# Molecular recognition of a Curtobacterium DUF3168 protein by a nanobody

The surface covered by the nanobody was a patch of strands and adjoining loops on a DUF3168 domain-containing protein from Curtobacterium, where nonpolar side chains lay beside polar and charged ones. None of these binders was made or assayed; every structure and binding effect was computed.

Target sequence: MSTTLATSDLTKLRDEITAAITAAGITAVAYLPDRLNPPLALVQPGSPYIEPSKTSRPGAVRWAIHHEVILLVAPGDKRHQTVSLDALIEDSLGALVPFGIDQVAQPYSLQIGQNGPSYFAARIQLTTTR

Starting nanobody: EVQLLESGGGLVQAGDSLRLSCAASGRIDSDYALGWFRQAPGKEREFVAAIELYYGFLYYADSVKGRFTISRDNAKNTVYLQMNSLKPEDTAIYYCAALRRGAGGRPFSPDNVDYWGQGTQVTVSS

Modelled complex:
Amino acid sequence: MSTTLATSDLTKLRDEITAAITAAGITAVAYLPDRLNPPLALVQPGSPYIEPSKTSRPGAVRWAIHHEVILLVAPGDKRHQTVSLDALIEDSLGALVPFGIDQVAQPYSLQIGQNGPSYFAARIQLTTTR
Amino acid sequence: EVQLLESGGGLVQAGDSLRLSCAASGRIDSDYALGWFRQAPGKEREFVAAIELYYGFLYYADSVKGRFTISRDNAKNTVYLQMNSLKPEDTAIYYCAALRRGAGGRPFSPDNVDYWGQGTQVTVSS
């Protein structure tokens, strides 16, 4: 039996992930807002986004759907950023248990825009099978 | 299939600037990052800078932050590395790379690279 992935299923899954984080009291969005107000969780497609799951076979494809949740904390001194990011990770992992947590990648700095500030960030990788 | 073609390497003196280009051909999905790694003689390839294509997030290795700037030309599928205030320690072969981020647990690792360019030599003399 083949399972066809519909566009509305992807939107629903992205909204469910976003809503779970929001229900935990964390501002979460699934798009890059015009103005960032950390602490913030950004939900984006994973890399790769969608691939056949290991349980798939010809005519009976199941889909592994990968999402990433990028957690941003406010710019500041390094100790405050580290403590804030750890707390944000802990709260987010609690909210994301139902969504197939793969790992939390090493925290890093990322920059938004050529002249924008750098943010201390973490990336939680999720895999959901449909 | 993706092909990556680097240009812009050369010999410069410490303190000089140099701009590398990487033209990508073929289909590159928005879940990729395009960026640069480098390899000094006797060393492993190390991450330099990348731009994620989905939201345009920029990443820099600590050793180049503030001196190097990555950018892209949306119309030409081309990524640039502007290298200012070059030091002898920047001497390396610079490789353009297309990679899926986050796969395999280590972000921006050579192990996550799906496509490499052939490399361009940058030599910085005292």
């Amino acid at each position: 039996m083949s399972t066809t992935l519909a566009t509305s299923d992807l939107t629903k899954l992205r909204d469910e992930i976003t809503a779970a984080i929001t229900a935990a009291g964390i501002t979460a969005v699934a798009y890059l807002p015009d103005r960032l107000n950390p602490p913030l969780a950004l939900v984006q497609p994973g890399s790769p986004y969608i691939e056949p799951s290991k349980t798939s076979r010809p005519g009976a494809v199941r889909w592994a759907i990968h999402h990433e949740v990028i957690l941003l904390v406010a710019p500041g001194d390094k100790r405050h950023q580290t403590v804030s990011l750890d707390a944000l990770i802990e709260d987010s992992l609690g909210a994301l248990v139902p969504f197939g947590i793969d790992q939390v990648a090493q925290p890093y700095s990322l920059q938004i825009g050529q002249n924008g500030p750098s943010y201390f960030a973490a990336r939680i990788q999720l895999t959901t099978t449909r | 299939e993706v092909q990556l073609l680097e240009s812009g390497g050369g010999l410069v003196q410490a303190g000089d600037s140099l701009r590398l280009s990487c033209a990508a051909s073929g289909r590159i999905d928005s879940d990729y990052a395009l960026g640069w790694f480098r390899q000094a003689p006797g060393k492993e390839r190390e991450f330099v800078a990348a731009i994620e294509l989905y939201y345009g997030f920029l990443y820099y290795a600590d050793s180049v932050k503030g001196r190097f700037t990555i950018s892209r030309d949306n119309a030409k599928n081309t990524v640039y590395l502007q290298m200012n205030s070059l030091k002898p320690e920047d001497t390396a072969i610079y490789y353009c790379a297309a990679l899926r981020r986050g796969a395999g647990g280590r972000p921006f690792s050579p192990d996550n690279v799906d496509y490499w360019g052939q490399g361009t030599q940058v030599t910085v003399s005292s």

Numbering ran sequentially along each chain, without an antibody scheme. The binder's CDR2 loop reached from target Leu32 to the strand carrying Gln111, while CDR3 lay near target Ser47, Glu68 and Gln125. Each variant was compared with the reference, the best design up to that point. Mutations always refer to the binder.

## 1. Position 100

The first mutation was arginine 100 to asparagine, at a CDR3 site that only grazed target Ser47 and Pro48. Predicted binding was essentially unchanged, and the reference stood. Asn100 hydrogen-bonded to Ser47, but such a bond may gain little when it replaces bonds to water.

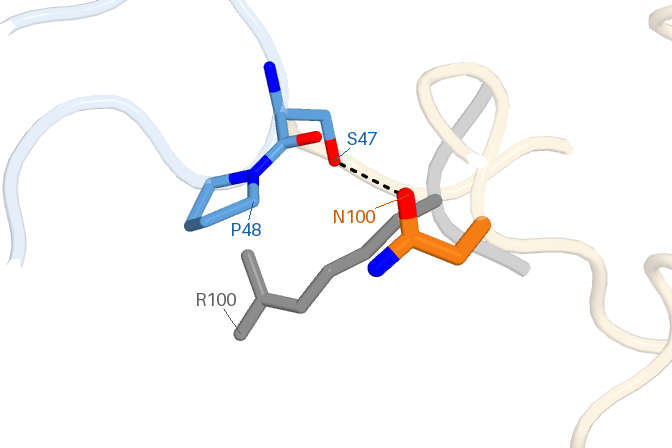
Arginine 100 to asparagine near target Ser47 and Pro48, with the old side chain gray, the new one orange and target residues blue. Dashes in these pictures mark polar contacts in a single prediction; a bond that most other predictions lack is treated as absent in the text.

## 2. Positions 54, 55, 58 and 105

This variant combined tyrosine 54 to leucine, tyrosine 55 to valine, leucine 58 to asparagine and glycine 105 to valine. Tyr54 had rested on target Gln44 and Pro45. Tyr55 had hydrogen-bonded to the backbone of target Ala30 and Tyr31 and contacted Tyr31, Leu32 and Gln44. Leu58 had paired its backbone with target Gln111 and leaned on Gln111 and Gln114, while Gly105 skimmed target Gln103 and Ala105.

A large predicted loss followed, and the variant was dropped. It could not be placed reliably on the target, perhaps because so much of CDR2's packing surface had gone at once.

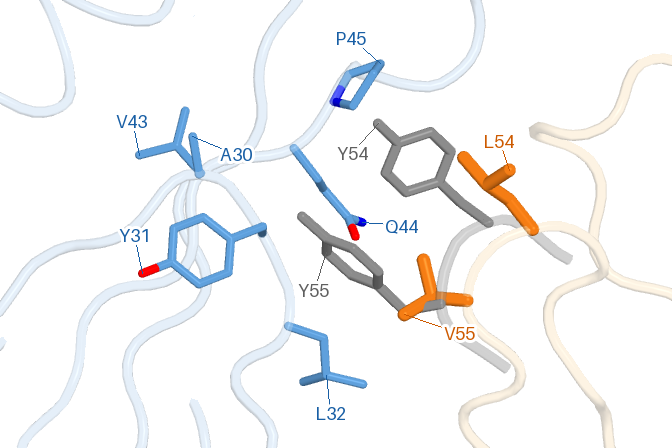
Tyrosine 55 to valine and tyrosine 54 to leucine, overlaid on the reference pose near target Tyr31, Leu32, Gln44 and Pro45.

## 3. Positions 100 and 101

Arginine 100 to lysine accompanied arginine 101 to histidine. Unlike its lightly engaged neighbor, Arg101 had formed a salt bridge with target Glu68, bonded to the Pro45 backbone and contacted Ser47, though close to the like charge of Arg123.

The prediction hardly moved, so the reference stayed. Lys100 lay against Ser47, and His101 hydrogen-bonded to Glu68 and Arg123. Those bonds and reduced repulsion may have offset the missing salt bridge.

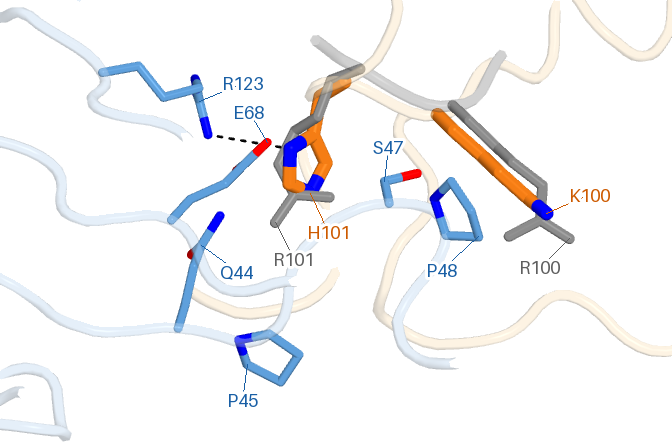
Arginine 101 to histidine and arginine 100 to lysine beside target Ser47, Glu68 and Arg123.

## 4. Positions 52 and 54

Glutamate 52 to phenylalanine replaced the salt-bridge partner of target Arg123, and tyrosine 54 to phenylalanine took the hydroxyl from the ring on target Gln44 and Pro45. The pair was discarded with a large predicted loss. No dependable pose emerged. A bulky nonpolar ring may have fitted poorly near Arg123, although neither mutation was tried alone.

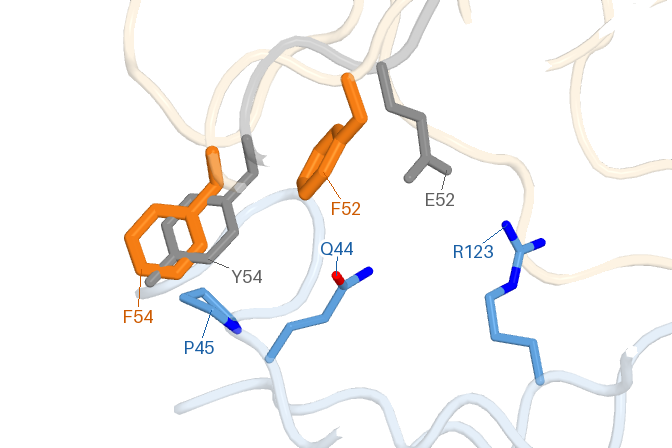
Tyrosine 54 to phenylalanine and glutamate 52 to phenylalanine, with target Gln44, Pro45 and Arg123.

## 5. Position 100

Arginine 100 to serine shortened the side chain that brushed target Ser47 and Pro48. Neither gain nor loss was predicted, and the reference was kept. Ser100 made only faint contact with Ser47, suggesting that this peripheral site needed neither length nor charge.

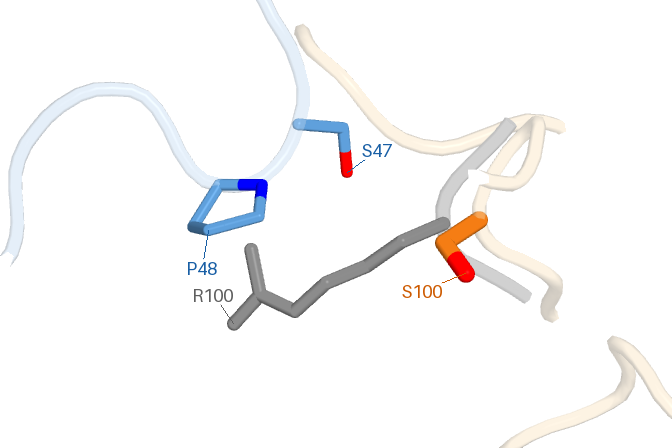
Arginine 100 to serine near target Ser47 and Pro48.

## 6. Position 99

Leucine 99 to tryptophan altered a CDR3 residue with no lasting target contact. The result was a large predicted gain, and this variant became the reference.

Trp99 had no lasting contact either. Elsewhere, binder Tyr55 acquired a hydrogen bond to the target Leu32 backbone and binder Pro107 settled against target Gln106, while binder Asp31 lost its backbone bond to target Ser47. Direct contacts did not explain the gain; the large indole may have supported CDR3 from within the nanobody.

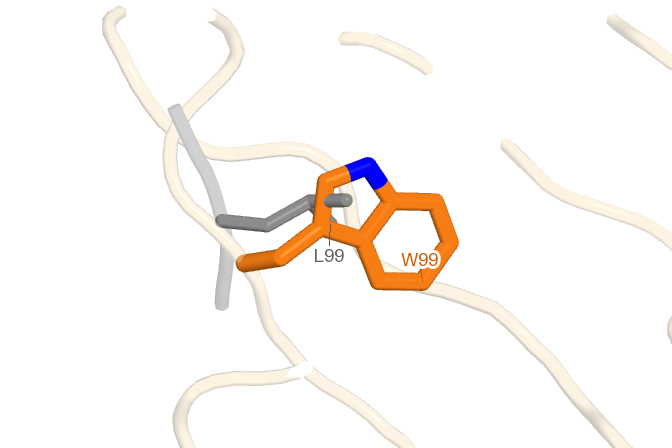
Leucine 99 to tryptophan, with no target residue near enough to be drawn.

## 7. Positions 56, 58, 103 and 104

The mutations were glycine 56 to aspartate, leucine 58 to serine, alanine 103 to asparagine and glycine 104 to proline. Leu58 had engaged target Gln111 and Gln114. The others had been marginal, with Gly56 near target Gln111, Ala103 near target Gln103 and Gln125, and Gly104 near Gln103.

Together they produced a predicted loss and were set aside. Ser58 kept the backbone pairing with Gln111 but not the packing, and framework Ile70 of the binder lost its backbone bond to target Gln114. Asp56 and Pro104 remained marginal, and Asn103 had no stable contact. Lost packing was a plausible cause, as was the replacement of flexible glycines.

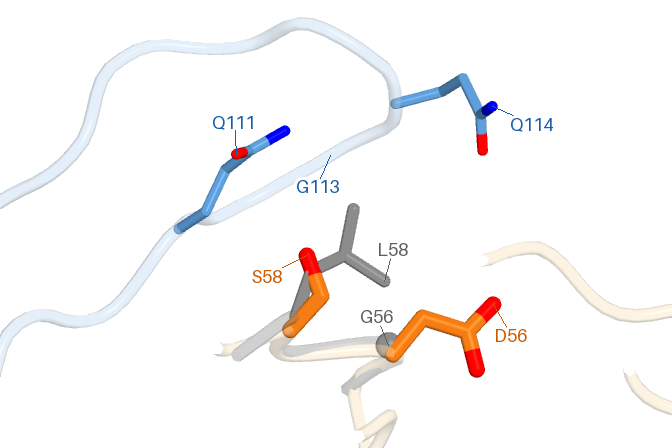
Leucine 58 to serine and glycine 56 to aspartate beside target Gln111, Gly113 and Gln114.

## 8. Positions 100 and 105

Arginine 100 to leucine was paired with glycine 105 to leucine. In the reference, Arg100 just reached target Ser47 and Gly105 had no persistent partner. A predicted gain made this the new reference, with Trp99 retained.

Leu100 stayed peripheral, whereas Leu105 lay against target Gln103 and formed a backbone-to-backbone hydrogen bond with Gln106. Backbone bonds also appeared from binder Gly104 to Gln103 and from Asp31 to Ser47. Leu105 seemed the likelier contributor, perhaps by anchoring a flexible stretch, but it was not isolated.

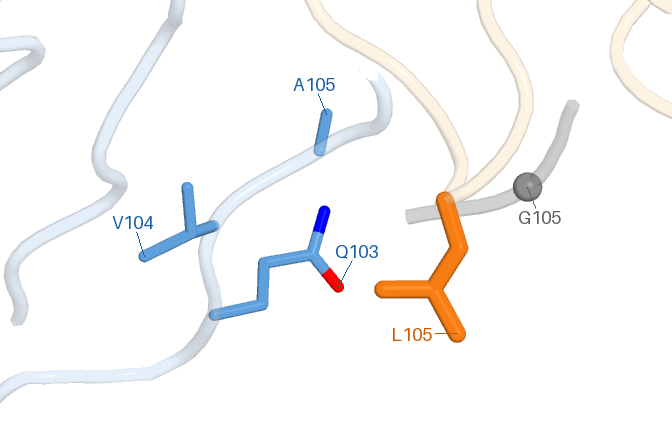
Glycine 105 to leucine beside target Gln103, Val104 and Ala105.

## 9. Position 55

Tyrosine 55 to glutamine removed a ring that contacted target Leu32, Leu42 and Gln44, along with the residue's bond to the Leu32 backbone. The variant was predicted to bind about as well as the reference, which remained. Gln55 only brushed those residues, and binder Gly104 lost its bond to target Gln103. The ring was apparently dispensable, though the contacts did not show why.

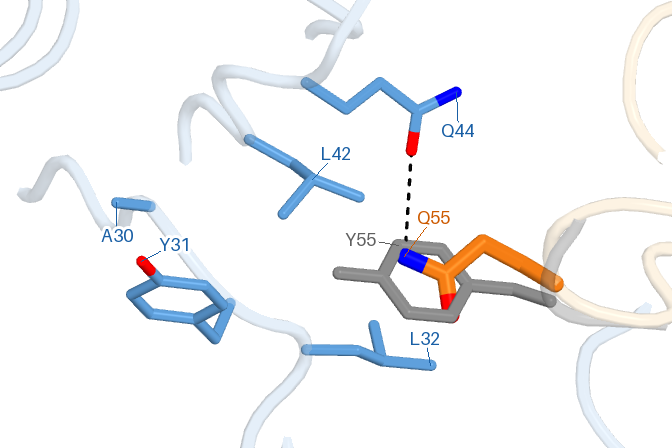
Tyrosine 55 to glutamine near target Leu32, Leu42 and Gln44.

## 10. Position 106

Arginine 106 to glycine deleted a side chain from a residue in glancing contact with target Gln106. This brought a predicted loss and was not kept. Gly106 skimmed target Gln106 and Tyr108, but binder Gly104 and Leu105 lost their backbone bonds to target Gln103 and Gln106. Glycine's freedom had probably loosened the neighboring loop.

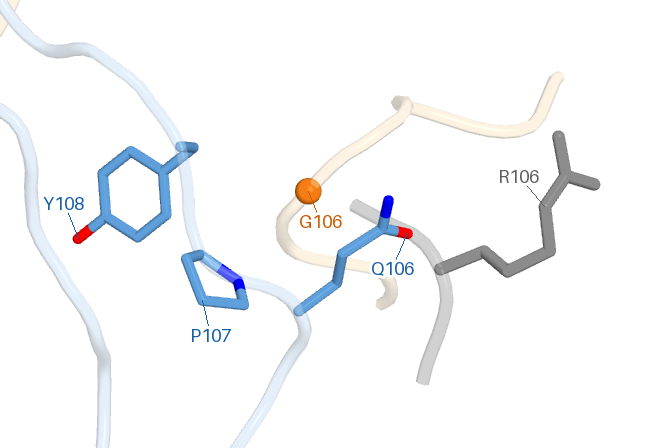
Arginine 106 to glycine, with the old binder overlaid on the new pose near target Gln106, Pro107 and Tyr108.

## 11. Position 58

Leucine 58 to asparagine was now tried alone, at the residue that paired with the target Gln111 backbone and packed against Gln111 and Gln114. The predicted loss was large, and Leu58 stayed. No reliable binding mode remained. Asparagine is similar in size but polar and less inclined to form strands, so both packing and pairing may have suffered. This mutation could also have accounted for much of the loss in variant 2.

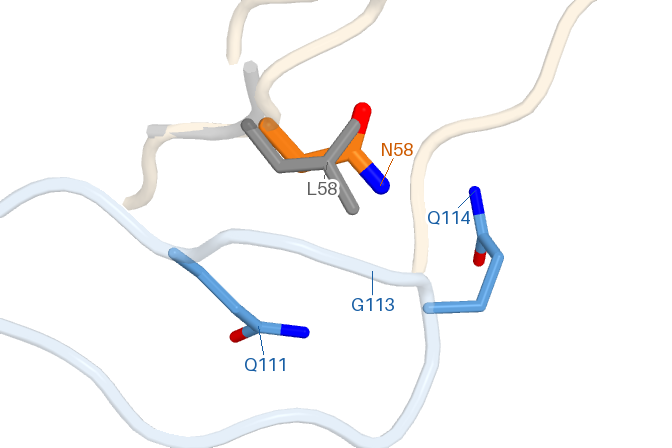
Leucine 58 to asparagine, overlaid on the reference pose beside target Gln111, Gly113 and Gln114.

## 12. Positions 57 and 105

Phenylalanine 57 to proline came with leucine 105 to isoleucine. Phe57 had nestled among target Leu32, Leu42, Ile70, Leu110 and Ile112, and Leu105 had held target Gln103 and Gln106. The variant was rejected after a large predicted loss. Its placement was uncertain. Proline probably failed to fill the hydrophobic patch and distorted the backbone next to Leu58, though isoleucine's branching may have contributed.

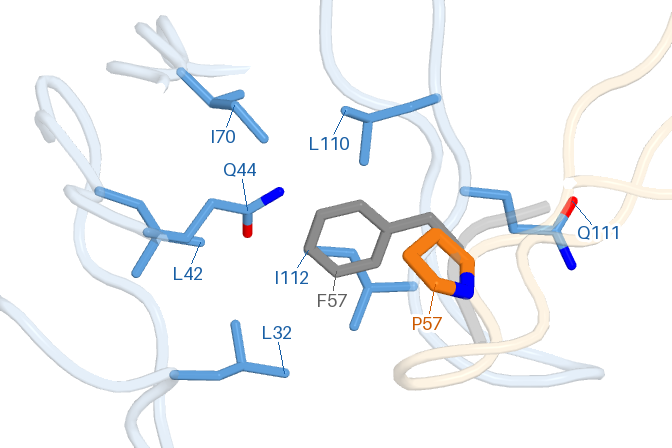
Phenylalanine 57 to proline, overlaid on the reference pose among target Leu32, Leu42, Ile70, Leu110 and Ile112.

## 13. Positions 55, 102, 104 and 105

This variant carried tyrosine 55 to lysine, glycine 102 to arginine, glycine 104 to serine and leucine 105 to arginine. Tyr55 had covered target Leu32, Leu42 and Gln44. The backbones of Gly102, Gly104 and Leu105 had bonded to target Gln125, Gln103 and Gln106, respectively.

The outcome was a predicted loss, leaving the reference in place. Lys55 still contacted Leu32 and Leu42, and Arg105 kept the Gln106 bond, but the bonds to Gln125 and Gln103 vanished, as did the packing on Gln103 and Asp31's bond to Ser47. New contacts from binder Lys65 to target Ser109 and from binder Ala103 to Gln125 evidently did not compensate. Arginine may have been too bulky at position 102.

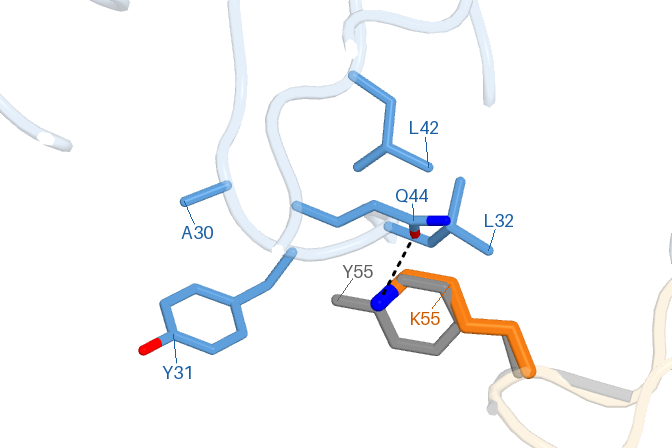
Tyrosine 55 to lysine near target Leu32, Leu42 and Gln44.

## 14. Positions 52, 55, 100 and 102

Glutamate 52 to aspartate joined tyrosine 55 to glutamine, leucine 100 to arginine and glycine 102 to serine. Glu52 had paired with target Arg123, Tyr55 had covered target Leu32, Leu42 and Gln44, Leu100 had grazed target Ser47, and Gly102 had bonded to target Gln125. The combination gave a predicted gain and became the reference.

Ser102 hydrogen-bonded to target Ser47 and Glu68, and through its backbone to Ser47, Arg123 and Gln125. The backbones of binder Arg101, Ala103 and Gly104 also bonded to Arg123, which Asp52 and Tyr59 no longer engaged. Gln55 contacted Leu32 and bonded to Gln44, Arg100 rested on Ser47, and Phe57 lost touch with target Ile70. The network around the small serine was the likeliest explanation, though no mutation could be credited alone.

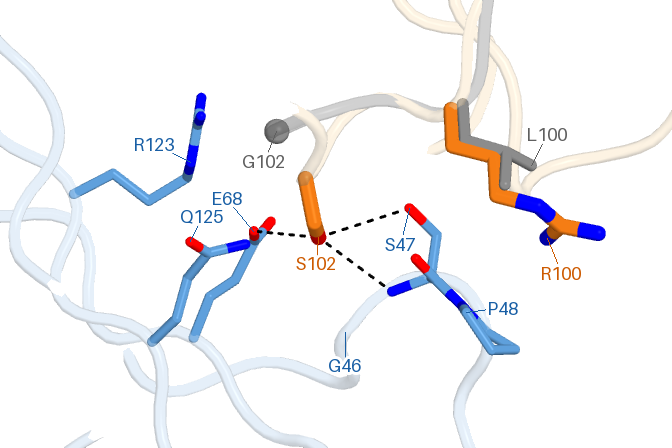
Glycine 102 to serine and leucine 100 to arginine near target Ser47, Glu68, Arg123 and Gln125.

## 15. Positions 58 and 101

Leucine 58 to threonine was combined with arginine 101 to asparagine. Leu58 had held target Gln111 and Gln114, while Arg101 had bridged to target Glu68 and bonded to Pro45, Ser47 and Arg123. A large predicted loss ruled the pair out. No trustworthy pose was found, plausibly because the shorter, polar residues weakened anchors in both CDR2 and CDR3.

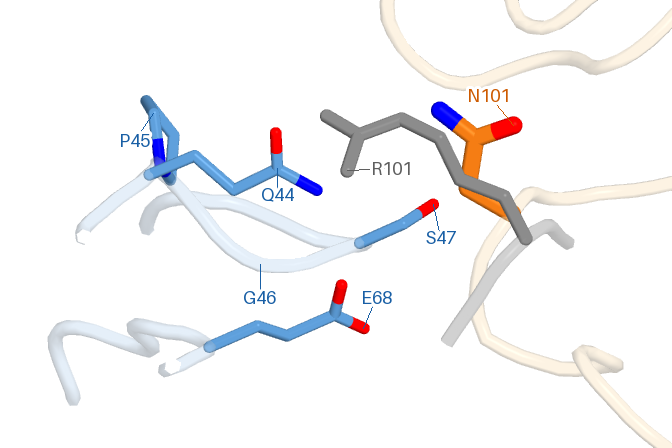
Arginine 101 to asparagine near target Pro45, Ser47 and Glu68.

## What the predictions favored on this surface

Variant 14 was the best design, with a large predicted gain over the start and a confidently modelled interface. It differed from the start by Asp52, Gln55, Trp99, Ser102 and Leu105.

Final nanobody: EVQLLESGGGLVQAGDSLRLSCAASGRIDSDYALGWFRQAPGKEREFVAAIDLYQGFLYYADSVKGRFTISRDNAKNTVYLQMNSLKPEDTAIYYCAAWRRSAGLRPFSPDNVDYWGQGTQVTVSS

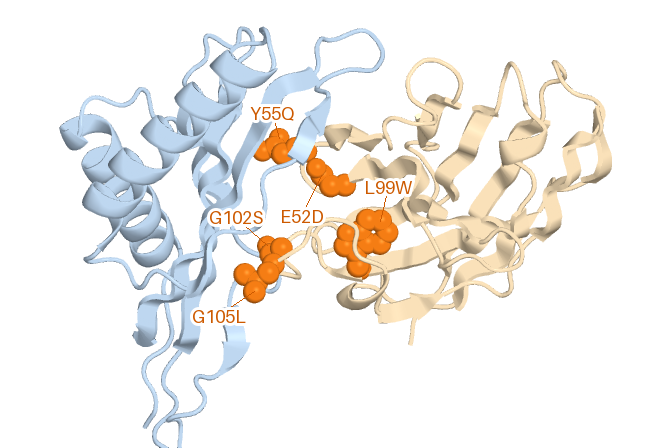
The final complex, with the target pale blue, the binder pale orange and side chains that differed from the start as orange spheres.

In CDR2, the predictions favored an aromatic Phe57 in the target's hydrophobic patch and a nonpolar Leu58 along target Gln111, flanked by Tyr54 on target Gln44 and Pro45 and Tyr59 on target Tyr108 and Leu110. In CDR3, they favored a polar partner for target Glu68 at position 101, a small hydrogen-bonding Ser102 and a Leu105 against target Gln103. Bulky Trp99, away from the target, gave the only predicted gain traced to a single mutation.

Position 100 tolerated varied side chains, and position 55 accepted glutamine. The predictions argued against small or polar residues at position 58 and glycine at 106. On the weaker evidence of combined mutations, they also disfavored proline at 57, phenylalanine at 52 and arginine at 102.